# Side-chain changes at the interface of a nanobody with a bacterial HIT domain

The site on this bacterial HIT domain-containing protein posed a mixed chemical problem. Nonpolar side chains from helices, strands and loops lay among charged groups and exposed backbone, so a binder had to cover greasy surface while leaving polar atoms with partners or access to water.

Target sequence: MSDDIFSKIAQGEIEVPLVDSNEYAVAFADINPQAPVHLLVIPKKKFLNVTELAADSTYMQAVMSLAVSAASKAGLTNGYRLVFNTGQDGGQTVPYVHCHVLGGRSLTWPPG

Starting nanobody (VHH) sequence: DVQLVESGGGLVQPGGSLRLSCAASGFLGNVNLMGWFRQAPGKEREFIGAINVRNGLLYYAVSEKGRFTISRDNSKNTLYLQMNSLRPEDTAVYYCAASLSKVLDFSVPAFNYWGQGTLVTVSS

A model of the two together, with the target as the first chain:
């Protein structure tokens, strides 16, 4: 039983326009972008957060490589920021790990 | 507040086509998604598809892909559902809905505003 939207996207129940994909991950646009480019990268298997994802070298590598590839395809040649919101203090609102790709403007100091 | 009014439902033969309209009015500035759901007799309300009103990106439940198309006329604040190759199992009340959610969520609770529905009956 999958209750969250990212599970439904990963399982193919809802079709979203993909920016990029690989064997273990998919990338698509955030509905409420916070930068000129704002993408989400999710693994095709459910992990709650980056702590769980980091314990799986195959899925962690796939998510990170897709985030880098998606940033390149979006033309972020002057840099970008990758963010995993984790837990309540980190602002995680969906209990499925997702990597934000932010770019297309100066993101400035501080990192958060 | 947002008001949504669906129209265009009716009786159609199997294999036929029908276009539903949803006129939106009120304060639309915070609406991020507009979409279509349907409810067949004895079933839960199910997601058909949605459009991000800010950038036009479309999302569809895979079960109906290829037969149904969502479009929007921004100048009239009207959402459309074009339904082709209709089958008896498409018989349902069709609802237009709008969401203020800042995250992608197509569940019924994520939609803040609903129309009253328009009945589509597919039968010979």
């Amino acid at each position: 039983m999958s209750d969250d939207i990212f599970s439904k996207i990963a399982q193919g129940e809802i079709e979203v326009p993909l920016v990029d994909s690989n064997e273990y991950a998919v990338a698509f646009a955030d509905i409420n972008p916070q930068a000129p480019v704002h993408l989400l990268v999710i693994p095709k298997k459910k992990f709650l957060n980056v702590t769980e994802l980091a314990a799986d070298s195959t899925y962690m590598q796939a998510v990170m490589s897709l985030a880098v590839s998606a940033a390149s395809k979006a033309g972020l040649t002057n840099g970008y920021r990758l963010v995993f919101n984790t837990g309540q203090d980190g602002g995680q609102t969906v209990p499925y790990v997702h990597c934000h790709v932010l770019g297309g403007r100066s993101l400035t100091w501080p990192p958060g | 507040d947002v008001q949504l009014v669906e129209s265009g439902g009716g009786l159609v033969q199997p294999g036929g086509s029908l276009r539903l309209s949803c006129a939106a009015s009120g304060f639309l500035g915070n609406v991020n998604l507009m979409g279509w759901f349907r409810q067949a007799p004895g079933k839960e309300r199910e997601f058909i598809g949605a459009i991000n009103v800010r950038n036009g990106l479309l999302y569809y439940a895979v079960s109906e892909k290829g037969r149904f198309t969502i479009s929007r006329d921004n100048s009239k604040n009207t959402l459309y559902l074009q339904m082709n190759s209709l089958r008896p199992e498409d018989t349902a009340v069709y609802y237009c809905a709008a969401s203020l959610s800042k995250v992608l969520d197509f569940s019924v609770p994520a939609f803040n505003y609903w129309g009253q529905g328009t009945l589509v009956t597919v039968s010979s």

The structures and binding effects described here, however plausible, were computed and not measured. Residues are numbered sequentially along each chain, without an antibody numbering scheme, and belong to the binder unless marked as the target's.

Initially, framework residues Y60 and V62 made backbone hydrogen bonds to target E15 and E13, respectively. K65 formed a salt bridge with target E15, and F47 rested on target I14. CDR2 covered target V16 and P17, CDR3 reached target I5, and all three CDRs met target I31. Each variant was compared with the best design so far, called the reference.

## 1. Y59R + V103I

Y59R + V103I made the modelled interaction far weaker. In the reference, Y59 of CDR2 lay against target V16 and P17, while V103 of CDR3 grazed target I31 and T93. Charged arginine may have suited the nonpolar valine-proline surface poorly, but the variant had no reliable pose in which to check this.

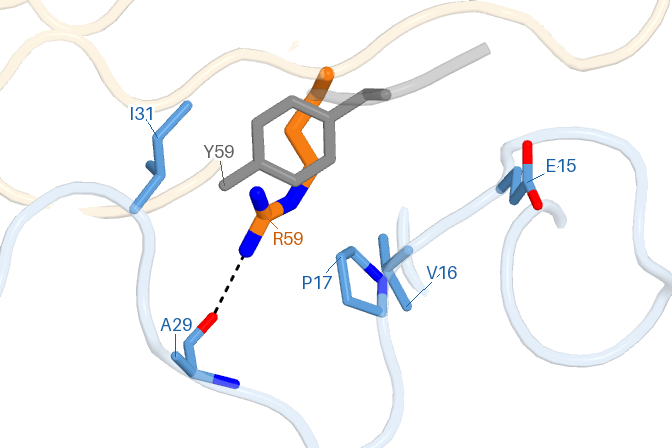
Y59R is shown with the old side chain in gray, the new one in orange, and target E15, V16, P17, A29 and I31 in blue. Here and below, any dashes link polar atoms that lie close in one sampled model; the text counts only contacts that most of the models share.

## 2. Y59I + D105G

With Y59I + D105G, predicted binding fell sharply, and no dependable arrangement emerged. Isoleucine kept position 59 nonpolar but lacked tyrosine's flat ring and hydroxyl. D105 had no stable target contact, although glycine there could have loosened CDR3.

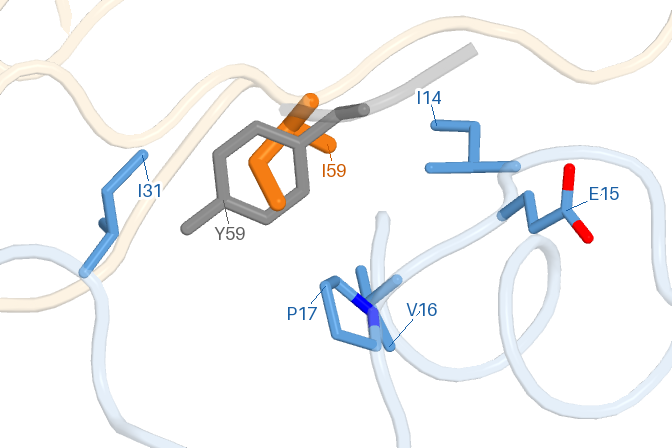
Y59I is shown beside target I14, E15, V16, P17 and I31.

## 3. L33M + Y59F

The modelled interaction became much weaker with L33M + Y59F, leaving the binder's placement uncertain. L33 of CDR1 had rested on target I31. Either methionine's greater flexibility or the missing hydroxyl at position 59 could have been responsible, though no hydrogen bond from Y59 to the target had been identified.

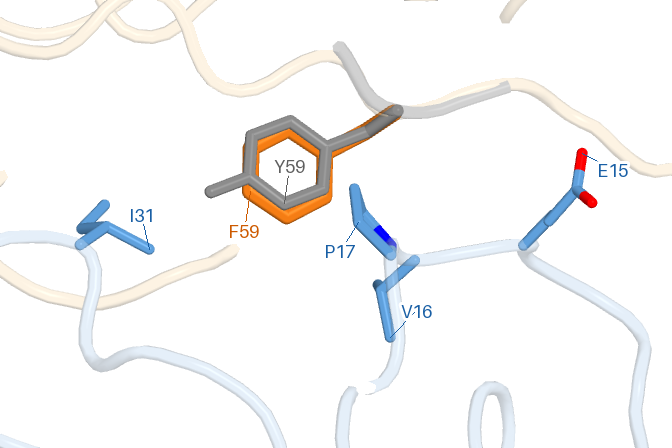
Y59F appears with target E15, V16, P17 and I31.

## 4. N32Y + K102S

N32Y + K102S left the modelled interaction essentially unchanged and was not retained. In CDR1, binder N32 had skimmed target I31, whereas tyrosine leaned on target N32. In CDR3, serine preserved the contact of K102 with target N32, suggesting that lysine's length and charge were dispensable.

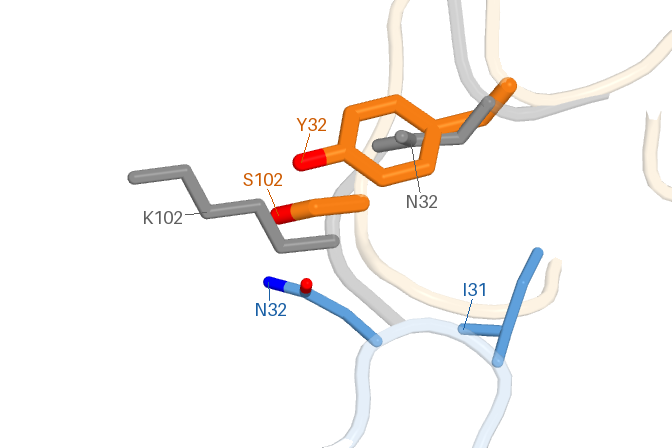
K102S and N32Y are shown near target I31 and N32.

## 5. Y59L + K102S

Combining Y59L + K102S greatly weakened the modelled interaction, and no trustworthy pose remained. Because K102S had been tolerated in variant 4, Y59L was the likelier cause. Hydrophobicity alone seemed insufficient against target V16 and P17.

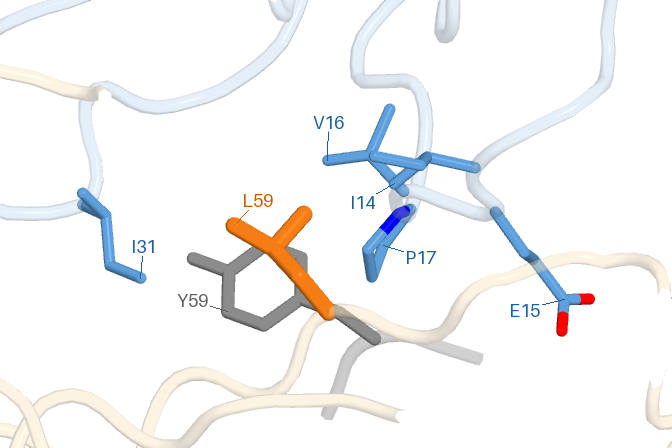
Y59L is drawn with target I14, E15, V16, P17 and I31.

## 6. N32D + L58R + Y59F

Predicted binding was far weaker for N32D + L58R + Y59F, which could not be placed reliably. Charges entered two peripheral positions: binder N32 had lain near target I31, and L58 of CDR2 near target E15 and P17. Both Y59F variants fared badly, hinting that the hydroxyl mattered, but neither isolated it.

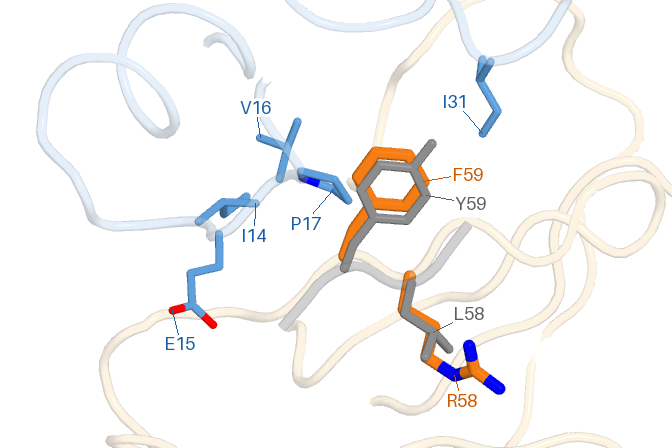
Y59F and L58R appear alongside target I14, E15, V16, P17 and I31.

## 7. R54K + S107E

R54K + S107E strengthened the modelled interaction, and both changes entered the reference. Where S107 of CDR3 had lacked a lasting contact, glutamate formed a salt bridge with K8 in a target helix. This charge pair probably explained the gain, since position 54 of CDR2 had no steady target partner before or after.

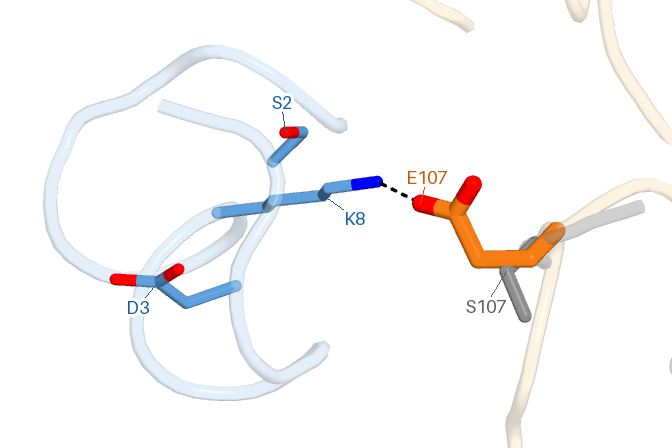
S107E is shown with target S2, D3 and K8.

## 8. N32I + F106L

The modelled interaction grew stronger with N32I + F106L, which became the reference. Binder N32 had made no persistent contact, whereas isoleucine settled against target I31, plausibly burying more nonpolar surface. In CDR3, leucine kept the contacts of F106 with target I5 and I14. Elsewhere, Y59 lost its packing against target P17.

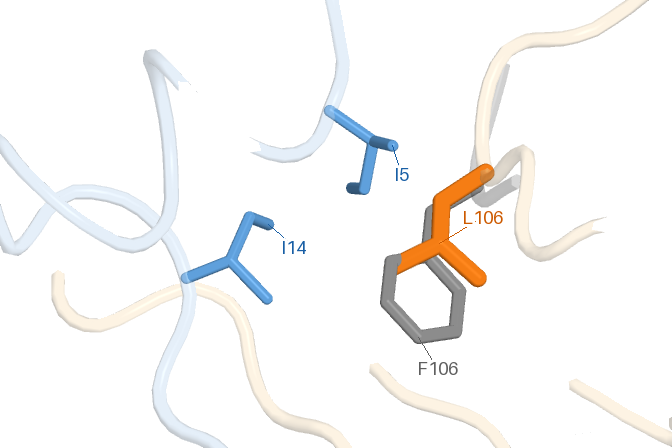
F106L is drawn beside target I5 and I14.

## 9. Y59K + S101L

Y59K + S101L produced a far weaker modelled interaction with no well-defined pose. Lysine put a flexible, charged chain where tyrosine had covered target V16, echoing the earlier losses at this position. S101 of CDR3 had only brushed target I31, and added bulk there may also have been costly.

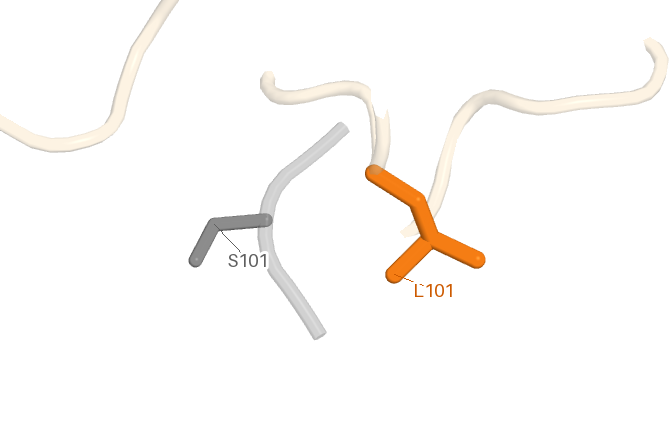
S101L is shown laid onto the earlier design's pose, with no target residue close enough to draw.

## 10. L58N + E107I

Predicted binding dropped steeply with L58N + E107I, and the complex could not be modelled confidently. Isoleucine could not maintain the salt bridge to target K8. Asparagine also made position 58 polar where leucine had lightly touched target E15, V16 and P17, so either change could have contributed.

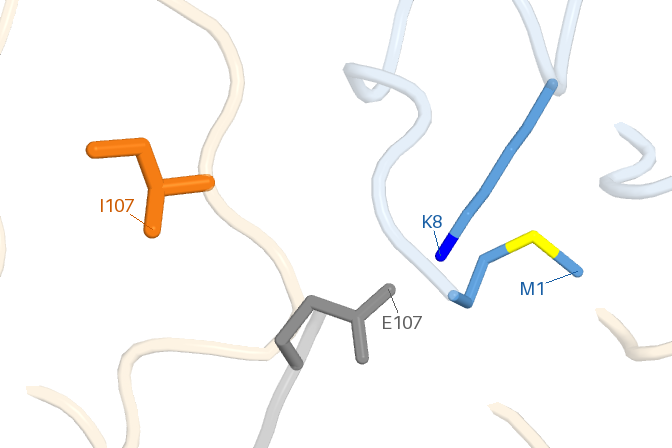
E107I is overlaid on the earlier design's pose, with target M1 and K8.

## 11. N52D + V103W

For N52D + V103W, the modelled interaction was much weaker and its geometry unresolved. N52 of CDR2 had hydrogen-bonded to the backbone of target I31, and aspartate lacked the amide donor that probably served this bond. Tryptophan may also have crowded target I31, T93 and V94, which V103 had just reached.

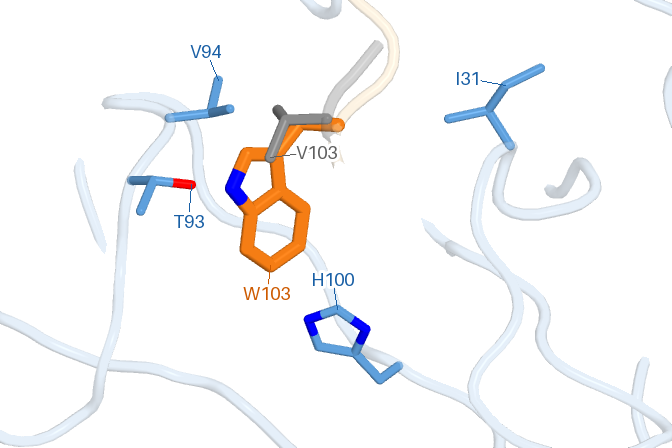
V103W appears among target I31, T93, V94 and H100.

## 12. L58M + N112D

L58M + N112D weakened the modelled interaction. Methionine skimmed target E15, V16 and P17 as leucine had, and position 112 of CDR3 had no stable target contact in either form. The contacts did not explain the loss.

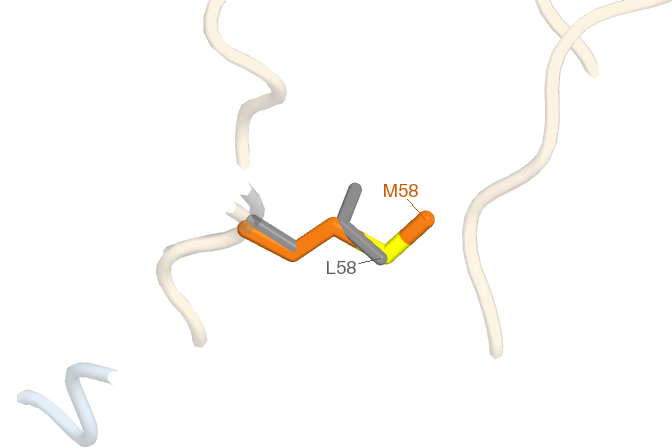
L58M is shown with no target residue near enough to be drawn.

## 13. L58P + Y59N

A far weaker modelled interaction followed L58P + Y59N, without a credible pose. Asparagine offered little to replace the ring that had covered target V16. L58 had made only glancing contacts, but proline could have distorted the backbone leading to Y60 and its hydrogen bond with target E15.

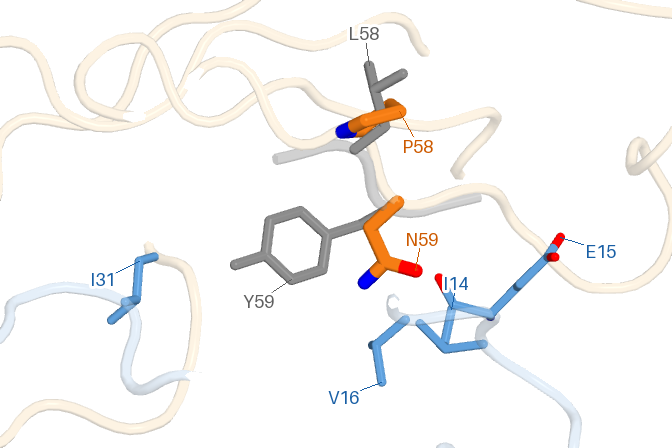
Y59N and L58P are superimposed on the earlier design's pose, with target I14, E15, V16 and I31.

## 14. L33I + L106I

L33I + L106I made predicted binding much weaker and the pose unreliable. L33 had lain against target I31, and L106 against target I5 and I14. Isoleucine matched leucine in size and greasiness but branched closer to the backbone, so shape presumably mattered at one or both positions.

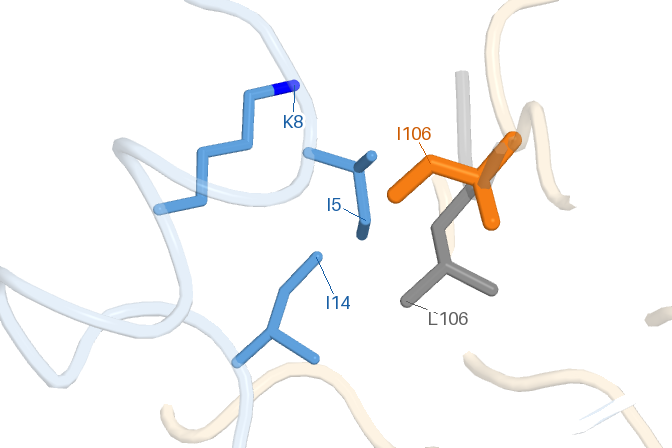
L106I is drawn with target I5, K8 and I14.

## 15. V103E + L106F + P109E

The modelled interaction held about level with V103E + L106F + P109E, and the reference was kept. E103 packed against and hydrogen-bonded to target T93, which valine had only grazed. F106 met target I5 and I14 as leucine had, while position 109 of CDR3 still lacked a steady partner. The cost of stripping water from glutamate may have offset the new bond.

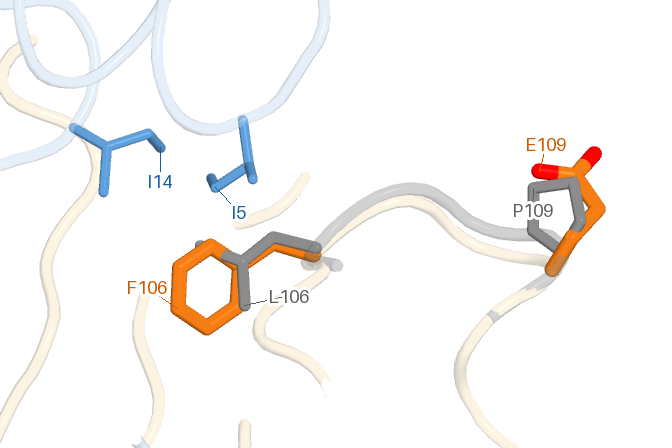
L106F and P109E are shown with target I5 and I14.

## 16. N52L + L104H

With N52L + L104H, the modelled interaction weakened greatly and no clear binding mode remained. Leucine's side chain could not reproduce the hydrogen bond from N52 to target I31. In CDR3, histidine brought polarity where L104 had touched target I5 and I31, probably a poor match for those hydrocarbon side chains.

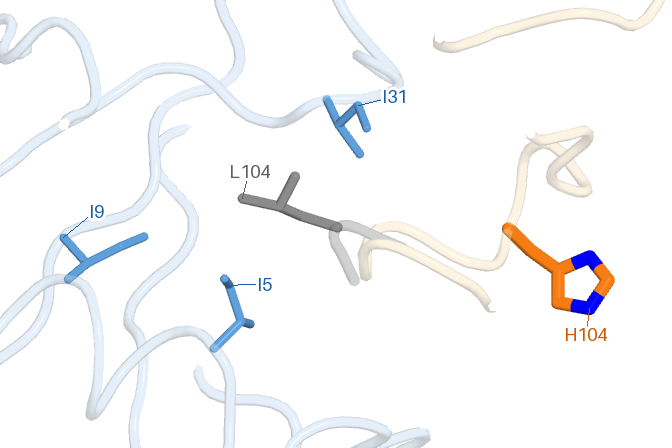
L104H is laid onto the earlier design's pose beside target I5, I9 and I31.

## 17. N52V + L104M + E107V

N52V + L104M + E107V gave far weaker predicted binding and no dependable pose. The valines removed the groups that had bonded to the backbone of target I31 and paired with target K8. Those losses could have sufficed, leaving methionine's effect unknown.

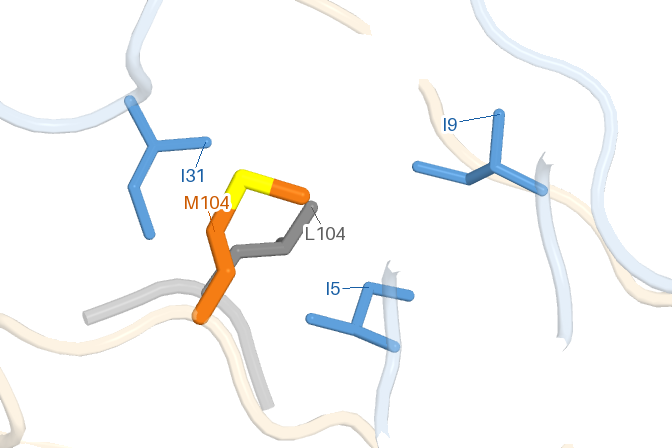
L104M appears next to target I5, I9 and I31.

## 18. I32K + L104W + E107Q

I32K + L104W + E107Q made the modelled interaction stronger, and all three changes were carried forward. Tryptophan kept leucine's contacts with target I5 and I31 and added target F6, I9, V16, F28, D30 and L40. It also hydrogen-bonded to the backbone of target A29. Elsewhere, Y59 regained target P17 and V103 settled against target T93.

Filling this largely nonpolar pocket between helix and strands apparently outweighed two losses. K32 only brushed target I31 and N32, and Q107 gave up the salt bridge for faint contacts with target D3, D4, I5 and K8.

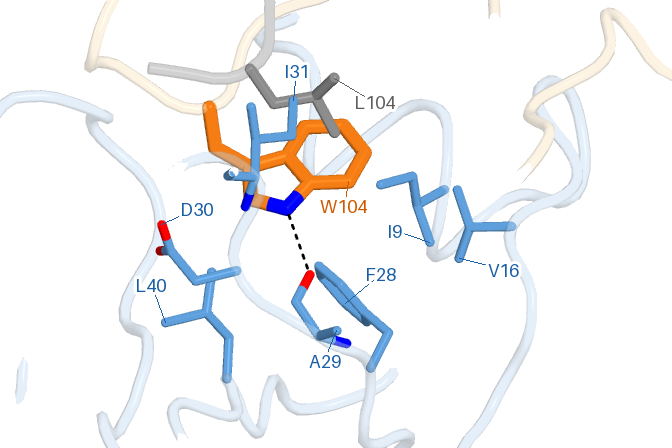
L104W is shown among target I9, V16, F28, A29, D30, I31 and L40.

## 19. W104L + Q107D

The modelled interaction became far weaker with W104L + Q107D. Leucine reached only target I5 and I31, losing the other pocket contacts and the bond to target A29. Y59 and V103 also lost their packing against target P17 and T93, respectively. D107 restored a salt bridge to target K8, but this seemed unable to compensate for the vacated pocket.

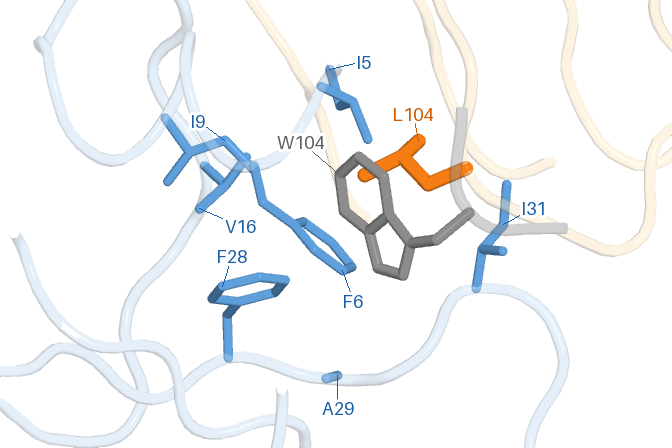
W104L is drawn with target I5, F6, I9, V16, F28, A29 and I31.

## The final design and the target's preferences

Variant 18 was the best overall, with a confidently modelled interface and far stronger predicted binding than the start. It differed from the starting nanobody by N32K + R54K + L104W + F106L + S107Q.

Final sequence: DVQLVESGGGLVQPGGSLRLSCAASGFLGNVKLMGWFRQAPGKEREFIGAINVKNGLLYYAVSEKGRFTISRDNSKNTLYLQMNSLRPEDTAVYYCAASLSKVWDLQVPAFNYWGQGTLVTVSS

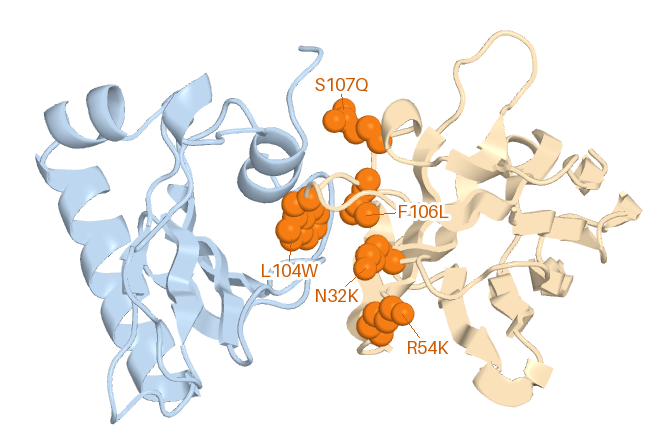
The whole final complex is shown with the target in pale blue, the binder in pale orange, and side chains that differ from the start as orange spheres.

The predictions favored tryptophan at position 104, where a large ring bearing a hydrogen-bond donor could fill the target's nonpolar pocket and reach its backbone. They also favored keeping Y59 over target V16 and P17, and N52 and L33 against target I31. Every variant replacing one of these three fared far worse, although each carried other changes. Framework residues F47, Y60, V62 and K65 held the target loop around E13 to E15, and L57 covered target P17, but none was varied.

Position 106 accommodated leucine or phenylalanine against target I5 and I14. An acid at position 107 could pair with target K8, which appeared useful but dispensable once W104 was present. Positions 32 and 102 seemed more permissive.

On this computed evidence, the changes to avoid were shrinking W104, removing the amide of N52, and replacing Y59, even with phenylalanine. Altering L58 or exchanging the interface leucines for isoleucine also accompanied weaker predicted binding.